# Mutating a nanobody against ribosomal protein bS6

The target is small ribosomal subunit protein bS6 from the Microgenomates group.

Target sequence: MINTFPFVMIITMRSYELTLILNAGLDKSSQEKVLTKIKKIIDDSGGKMGKVEEWGKRQLSYPIKKQKEGVYLLLTLELEGKEAKKIEEKLKLEESVLRHLLIRKE

Starting nanobody, numbered sequentially along the chain: QVQLQESGGGLVQAGGSLRLSCVASGRTIKNAEMVWFRQAPGKERKFVAAILGDEIDYAESVKGRFTISRDNAKNTVHLQMNSLKPEDTAVYYCHSFYLPNLDEYWGKGTQVTVSS

Co-folded model of the target and the binder:
């Protein structure tokens, strides 16, 4: 019986993209603290944080929390599918995160 | 390419309701920030409501009266407008903004007229 392999494969890691829009008033040190917190959230979920692309400060298409600008980051993640919603709920608690969008690749 | 088509506008008495729809073609809205704007005659286009993933935001002037929602299966975003006032009279535009590549698209608009 191959139950051990099918059971392990049922706990499936999937690739995700996480777009973050951060408060544009954060200095570099504060941005690094936010990324460190997010890495801990991902690691604690059994996931893996990969590449971080910094897209920089950009004009928002509409004000969010009275901010007209945001700092855009794109992260690649590997997560269990069931952890995605839990991670989004934790991101909503981060005051420096204006918006997030977590998309499963595939 | 991507095309947005609004519908559901019309003439309604103050206190009434309308439900706007914006159907997208060419690209799934699952990856988009979907936004409603409105423009009254002679005025600047103004933000009404937005939805991105599970995040929803409203202009103060419509909070509590309007509800934005999304139907990914039909590739459609809706704006339920209740307790309409004459000052809600405008052309309502659907806007899609795609992350992370920042592509954006606009619909042609649908007229909403609220009479007293």
């Amino acid at each position: 019986m191959i139950n051990t392999f099918p059971f392990v494969m049922i706990i499936t890691m999937r690739s995700y993209e996480l777009t973050l829009i951060l408060n544009a008033g954060l200095d570099k040190s504060s941005q690094e603290k936010v990324l460190t917190k997010i890495k801990k959230i991902i690691d604690d979920s059994g996931g893996k944080m990969g590449k971080v692309e910094e897209w920089g400060k950009r004009q928002l298409s509409y004000p969010i929390k009275k901010q007209k600008e945001g700092v855009y980051l794109l992260l690649t993640l590997e997560l269990e599918g069931k952890e995605a919603k839990k991670i989004e709920e934790k991101l909503k608690l981060e005051e420096s995160v204006l918006r997030h969008l977590l998309i499963r690749k595939e | 390419q991507v095309q947005l088509q609004e519908s559901g506008g019309g003439l309604v008495q103050a206190g009434g309701s309308l439900r706007l729809s914006c159907v997208a073609s060419g690209r799934t809205i699952k990856n988009a920030e979907m936004v409603w704007f409105r423009q009254a005659p002679g005025k600047e286009r103004k933000f009404v409501a937005a939805i991105l993933g599970d995040e929803i935001d409203y202009a103060e002037s419509v909070k509590g009266r309007f509800t934005i929602s999304r139907d990914n299966a039909k590739n459609t975003v809706h704006l339920q407008m209740n307790s309409l006032k004459p000052e809600d009279t405008a052309v309502y535009y659907c806007h899609s903004f795609y992350l992370p590549n920042l592509d954006e698209y606009w619909g042609k608009g649908t007229q909403v007229t609220v009479s007293s």

All structures and binding effects described here are predictions from modelled interfaces, and none has been measured.

## Trial 1: Leu52Trp + Leu99Val

The first parent, meaning the best design so far, is the starting nanobody. Its Leu52, in CDR2, packs against target Arg99 and Leu101, while its Leu99, in CDR3, touches target Thr19, Tyr72 and Leu101. The prediction is an affinity gain, and the variant becomes the parent.

Trp52 keeps the old contacts and reaches target Ile21, while Val99 rests on target Thr19 and Trp55. Binder Glu33 loses contact with target Tyr62. The larger ring may cover the hydrophobic strand surface better, although this trial cannot separate the mutations.

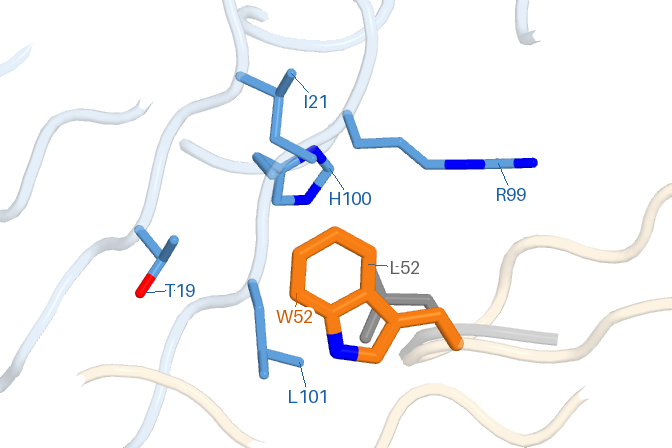
Leu52Trp near target Ile21, Arg99 and Leu101, with the old side chain gray, the new one orange and target residues blue. Only one of the repeated predictions is pictured each time, with dashes for its possible hydrogen bonds; the text counts only contacts that most of the models share.

## Trial 2: Trp52Leu

This mutation restores leucine where the tryptophan lies across target Ile21, Arg99 and Leu101. Predicted affinity falls relative to the parent, which is retained.

The variant cannot be placed reliably on the target. In this background, the ring appears to supply packing that leucine cannot.

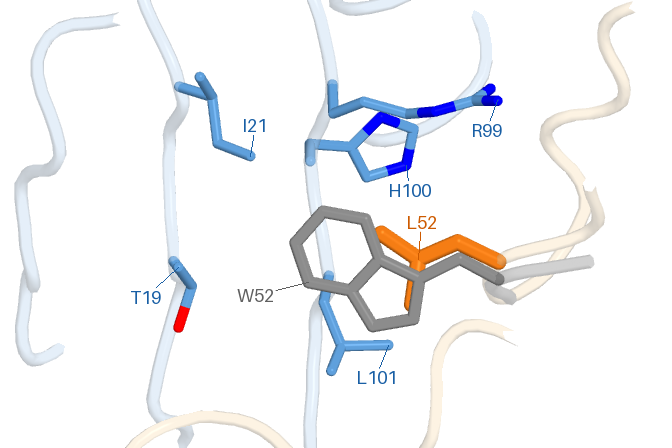
Trp52Leu beside target Ile21, Arg99 and Leu101.

## Trial 3: Pro100Arg

Binder Pro100, in CDR3, sits against target Trp55 and Leu74. With arginine there, the modelled interaction is about as strong as before, and the parent stays.

Arg100 forms a salt bridge with target Glu17 but gives up the proline's packing, so the two effects plausibly cancel.

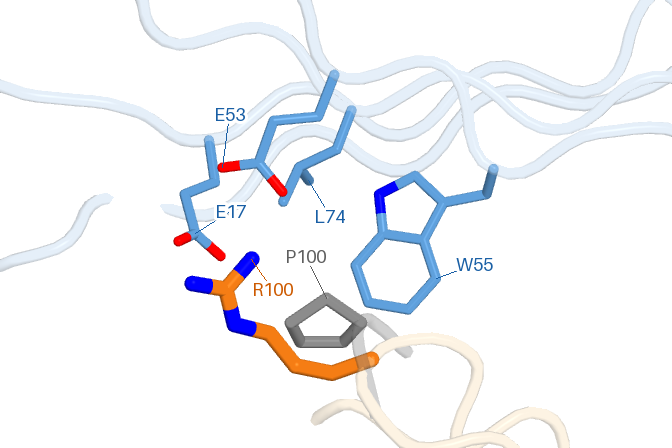
Pro100Arg near target Glu17, Trp55 and Leu74.

## Trial 4: Trp52Leu + Glu55Leu + Val99Arg

Binder Trp52 covers target Ile21, Arg99 and Leu101, binder Glu55 in CDR2 pairs with that arginine, and binder Val99 touches target Thr19 and Trp55. The model expects binding to fall sharply, and the variant is discarded.

No dependable pose emerges. Trp52Leu is already unfavorable in this parent, and a charge at the largely nonpolar site of binder position 99 may add to the cost.

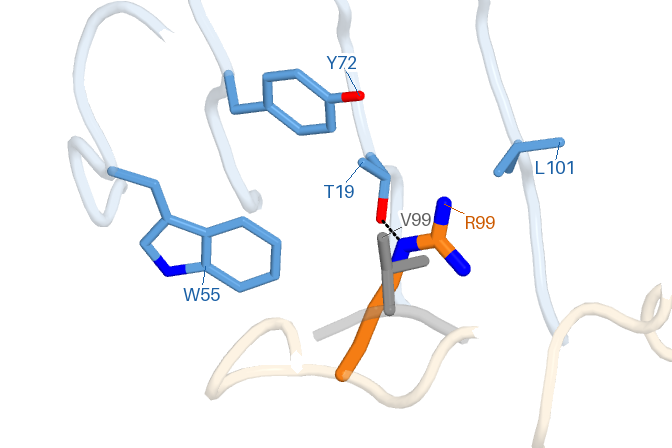
Val99Arg among target Thr19, Trp55, Tyr72 and Leu101.

## Trial 5: Asn31Tyr + Phe97Lys + Pro100Arg

Binder Asn31, in CDR1, touches target Ile103. In CDR3, Phe97 packs against target Tyr72, and Pro100 against target Trp55 and Leu74. The computed outcome is strongly positive for binding, and all three mutations are carried forward.

Tyr31 remains on Ile103, while Lys97 only grazes target Gln59, Ser61 and Tyr72. Arg100 pairs with target Glu17 and lies against Trp55, and the backbone of binder Val99 gains a hydrogen bond to target Arg58. Since Pro100Arg alone is neutral, the gain probably requires at least one of the other mutations.

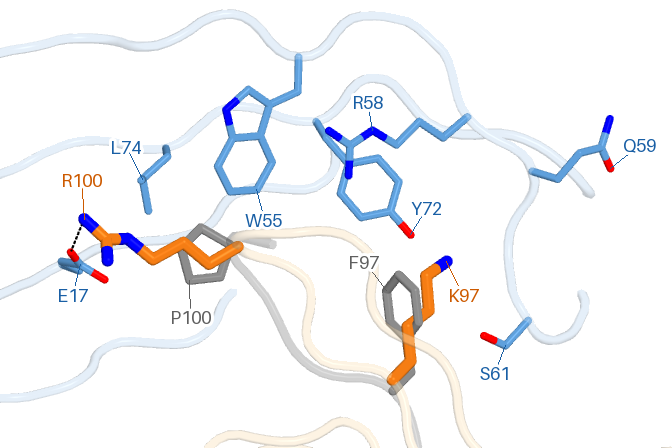
Pro100Arg and Phe97Lys near target Glu17, Trp55, Gln59, Ser61 and Tyr72.

## Trial 6: Glu33Arg

Binder Glu33, in CDR1, hydrogen-bonds to target Ser61. Reversing its charge brings a large predicted loss of affinity, so the parent is kept.

The pose becomes uncertain. Arginine probably cannot replace the carboxylate as a hydrogen-bond acceptor, and its length and charge may suit this site poorly.

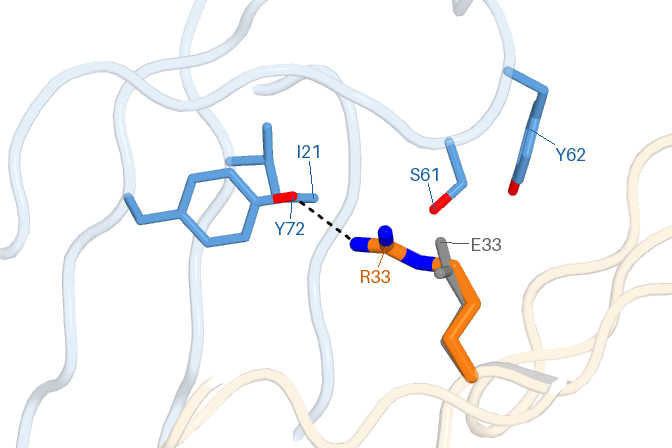
Glu33Arg near target Ser61, Tyr62 and Tyr72.

## Trial 7: Trp52Leu + Gly53Lys

Binder Trp52 now spans target Thr19, Ile21, Arg99 and Leu101, while neighboring Gly53 only brushes Leu101. Predicted affinity stays level, and neither mutation is adopted.

Leu52 touches only Leu101. Lys53 also packs there, forms a salt bridge with target Glu88 and hydrogen-bonds to the backbone of target Leu102, while binder Glu55 shifts to pair with target Lys92. These interactions may compensate for the missing ring.

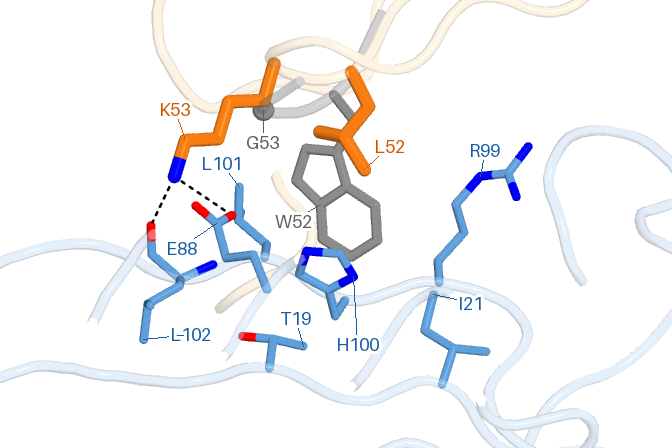
Trp52Leu and Gly53Lys near target Ile21, Glu88, Leu101 and Leu102.

## Trial 8: Asn101Thr

Binder Asn101, in CDR3, has no consistent contact with the target. After the mutation, the predicted interaction is preserved, and the parent stands.

Threonine makes no lasting contact either. The hydrogen bond from the binder Val99 backbone to target Arg58 disappears, apparently at little cost.

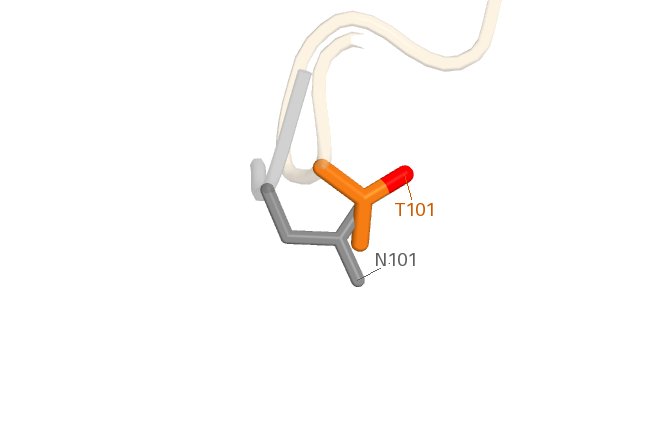
Asn101Thr, with no target residue close enough to be drawn.

## Trial 9: Thr28Ser + Trp52Leu + Gly53Lys

The CDR2 pair from trial 7 again replaces the broadly packed Trp52 and the lightly touching Gly53, now joined by a mutation at binder Thr28, a CDR1 residue without stable target contacts. The model expects binding to hold, and the parent is unchanged.

Lys53 again engages target Glu88, Leu101 and Leu102. Ser28 finds no steady partner, which fits its apparent lack of effect.

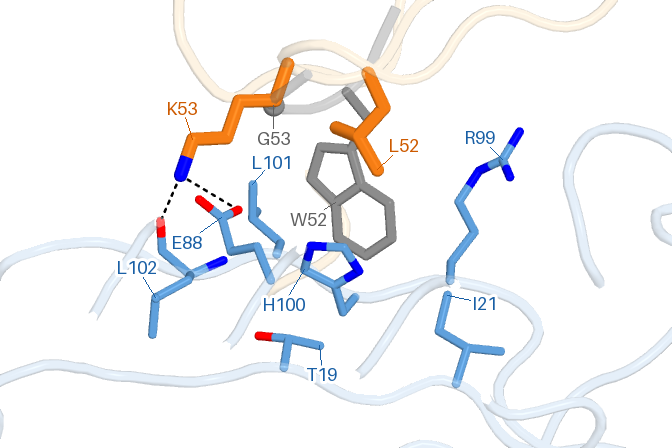
Trp52Leu and Gly53Lys beside target Glu88, Arg99, Leu101 and Leu102.

## Trial 10: Ala50Met + Trp52Leu + Glu55Leu

All three positions lie in CDR2. Ala50 touches target Tyr62, Trp52 covers target Thr19, Ile21, Arg99 and Leu101, and Glu55 rests against target Arg99. The computed result is positive for binding, making this variant the parent.

Leu52 keeps only Leu101, but Met50 reaches both Tyr62 and Arg99, and Leu55 packs against target Lys92, Arg99 and His100. Binder Asp54 gains a salt bridge with target Lys85, and binder Lys97 a hydrogen bond to the backbone of target Gln59. Lysine and arginine have long aliphatic stems, so nonpolar packing spread along CDR2 may more than replace the tryptophan.

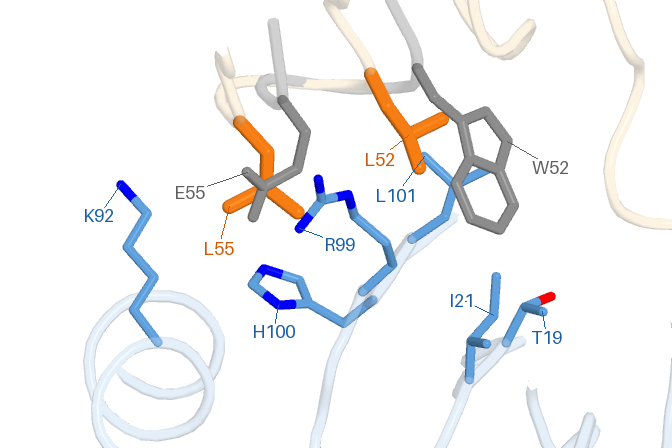
Trp52Leu and Glu55Leu near target Lys92, Arg99, His100 and Leu101.

## Trial 11: Val99Trp

Binder Val99 now touches only target Thr19. Tryptophan here is flagged as a predicted affinity loss and is not retained.

Trp99 reaches target Thr19, Ile21, Arg99, His100 and Leu101, yet binder Asp54 loses its salt bridge to target Lys85, and binder Leu55 leaves target Lys92. The bulky ring may win its contacts by displacing CDR2.

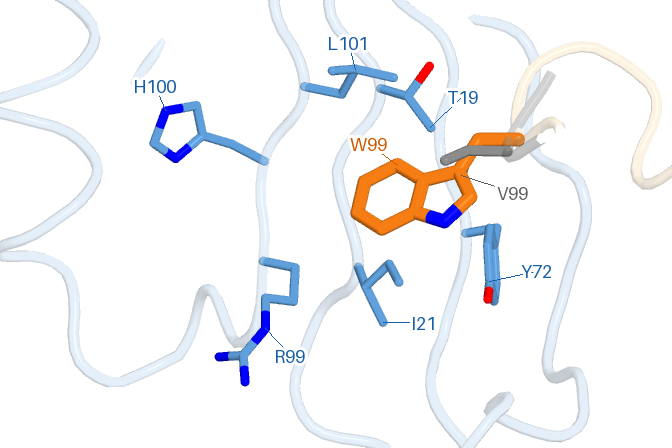
Val99Trp among target Thr19, Ile21, Arg99, His100 and Leu101.

## Trial 12: Leu55Arg + Val99Leu + Arg100Pro

Binder Leu55 lies on target Lys92, Arg99 and His100, binder Val99 touches target Thr19, and binder Arg100 pairs with target Glu17. The variant's predicted affinity matches that of the parent, which remains in place.

Arg55 keeps the packing and hydrogen-bonds to target His100 and the Leu98 backbone, but brings a positive charge near target Arg99. Leu99 adds target Leu101, and Pro100 trades the salt bridge for target Trp55 and Leu74. Gains and losses may be masking one another.

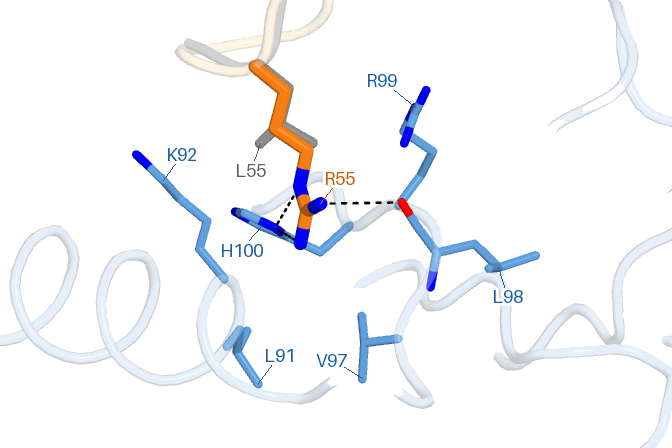
Leu55Arg near target Lys92, Leu98, Arg99 and His100.

## Trial 13: Leu55Val + Arg100Lys + Leu102Glu

Besides Leu55 on target Lys92, Arg99 and His100, and Arg100 at target Glu17, this trial alters binder Leu102, which packs against target Arg58 from CDR3. The modelled interaction is essentially preserved, and the parent is kept.

Val55 no longer reaches Lys92. Lys100 maintains the Glu17 salt bridge and touches target Trp55, while Glu102 both packs and pairs with Arg58. The added charge pair may offset the reduced packing.

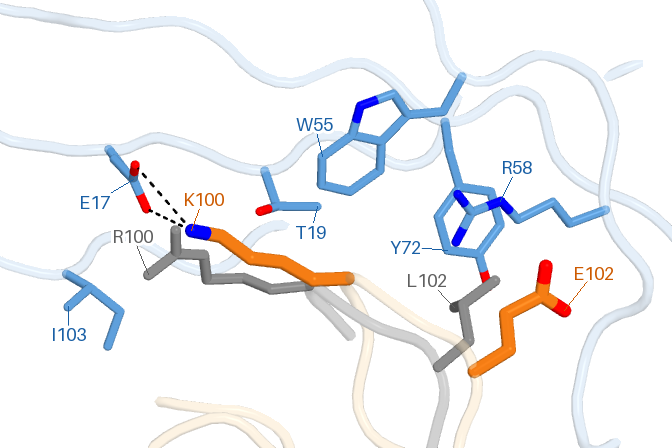
Arg100Lys and Leu102Glu near target Glu17, Trp55 and Arg58.

## Trial 14: Tyr31Ile + Asp57Arg + Arg100Met

Binder Tyr31 rests on target Ile103, and binder Arg100 pairs with target Glu17. Asp57, in CDR2, packs against and hydrogen-bonds to target Tyr62 while forming a salt bridge with target Arg99. Binding is expected to drop steeply, and the mutations are discarded.

The model finds no convincing pose. Asp57Arg is a reasonable suspect, since it could turn attraction to Arg99 into repulsion, but its effect is not isolated.

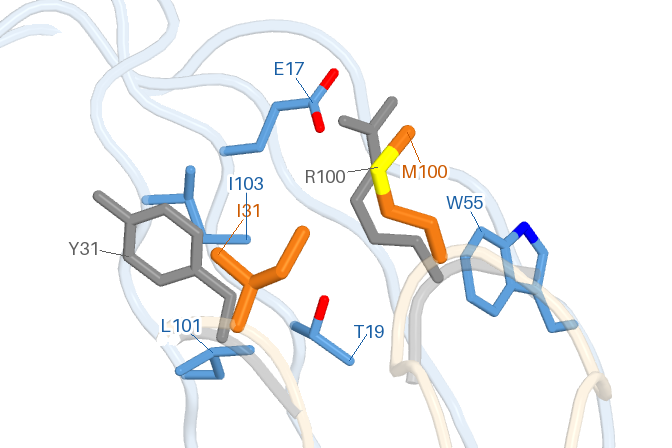
Arg100Met and Tyr31Ile, laid onto the parent's pose, near target Glu17, Trp55 and Ile103.

## Trial 15: Val99Leu

Binder Val99, in contact with target Thr19, is now lengthened on its own. The computed outcome favors binding, and Leu99 is carried forward.

Leucine keeps Thr19 and extends to target Tyr72, probably filling space without the disruption seen with tryptophan. Its benefit may depend on its neighbors, since it brings no net gain among the mutations of trial 12.

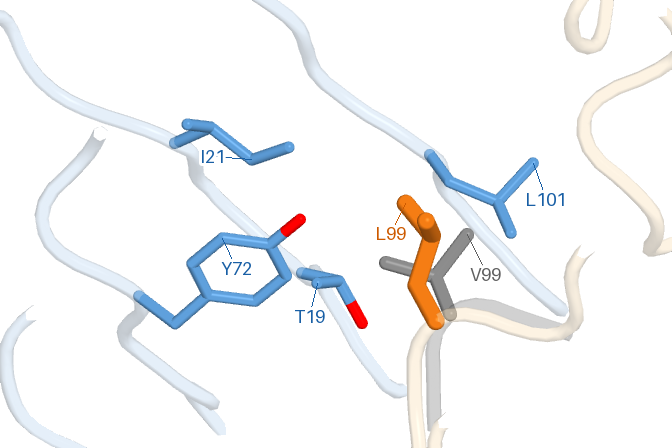
Val99Leu near target Thr19, Ile21, Tyr72 and Leu101.

## Trial 16: Glu33Arg

Binder Glu33 still hydrogen-bonds to target Ser61 in this parent. The prediction for arginine is a large affinity loss, and glutamate stays.

As in trial 6, no reliable pose is found, suggesting that the mismatch persists despite the changes to CDR2 and CDR3.

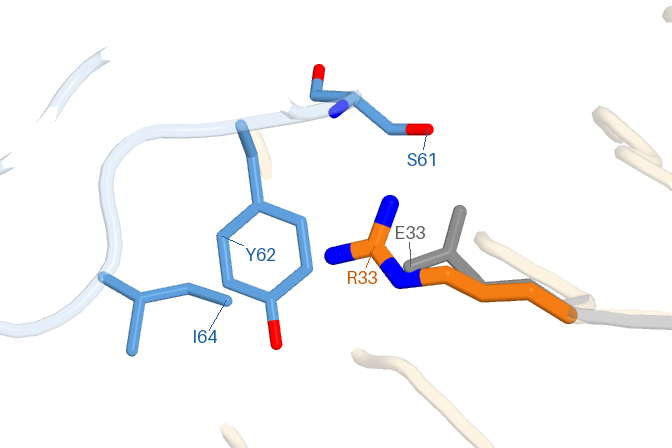
Glu33Arg, laid onto the parent's pose, near target Ser61, Tyr62 and Ile64.

## Trial 17: Lys97Phe

Binder Lys97 donates a hydrogen bond to the backbone of target Gln59. With the original phenylalanine restored, predicted affinity falls far below that of the parent, which is retained.

Phe97 packs against target Tyr72 but cannot make that bond. Binder Glu33 moves from target Ser61 to Tyr62 and Arg99, binder Asp57 loses its hydrogen bond to Tyr62, and binder Leu55 comes off Arg99. Lysine thus seems to support the wider interface, and may account for part of the gain in trial 5.

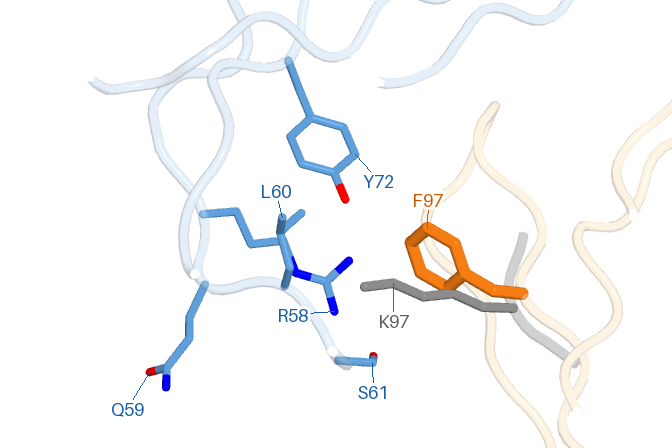
Lys97Phe near target Gln59, Ser61 and Tyr72.

## The resulting design

The best design overall comes from trial 15. It differs from the start by Asn31Tyr + Ala50Met + Glu55Leu + Phe97Lys + Pro100Arg, has a confidently modelled interface, and is predicted to bind far better.

Final sequence: QVQLQESGGGLVQAGGSLRLSCVASGRTIKYAEMVWFRQAPGKERKFVAMILGDLIDYAESVKGRFTISRDNAKNTVHLQMNSLKPEDTAVYYCHSKYLRNLDEYWGKGTQVTVSS

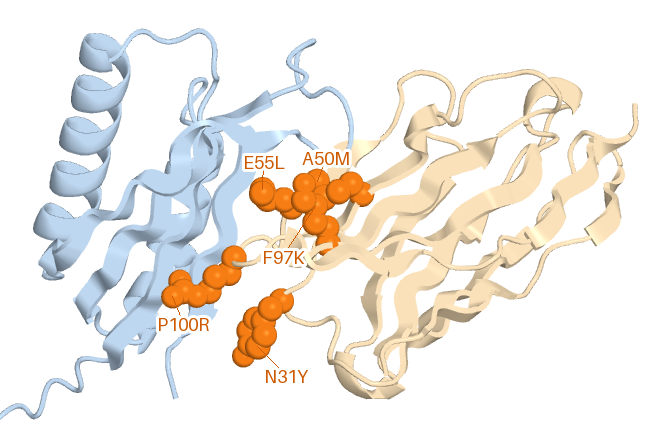
The whole final complex, with the target pale blue, the binder pale orange and side chains that differ from the start as orange spheres.

## What the target asks of a binder

At the target's Gln59 to Tyr62 segment, the predictions favor specific polar partners: binder Lys97 for the Gln59 backbone and Glu33 for Ser61. Binder Asp57 links target Tyr62 and Arg99, while framework Phe47 packs against the tyrosine.

Over the target's strands, they favor moderately sized nonpolar side chains. Binder Met50, Leu52 and Leu55 together cover target Tyr62, Lys92, Arg99, His100 and Leu101, and binder Leu99 suits Thr19 and Tyr72 in this setting. Binder Tyr31 lies on target Ile103, though its contribution is never isolated. Positions 100 and 102 appear more tolerant, and salt bridges from them to target Glu17 or Arg58 bring no clear gain by themselves.

The predictions argue against arginine at binder position 33, phenylalanine at 97, tryptophan at 99, and shrinking a tryptophan at 52 without compensation nearby. Arginine at 57 or 99 is also suspect, though tested only in combination. Overall, they favor added contacts that leave the rest of the interface in place.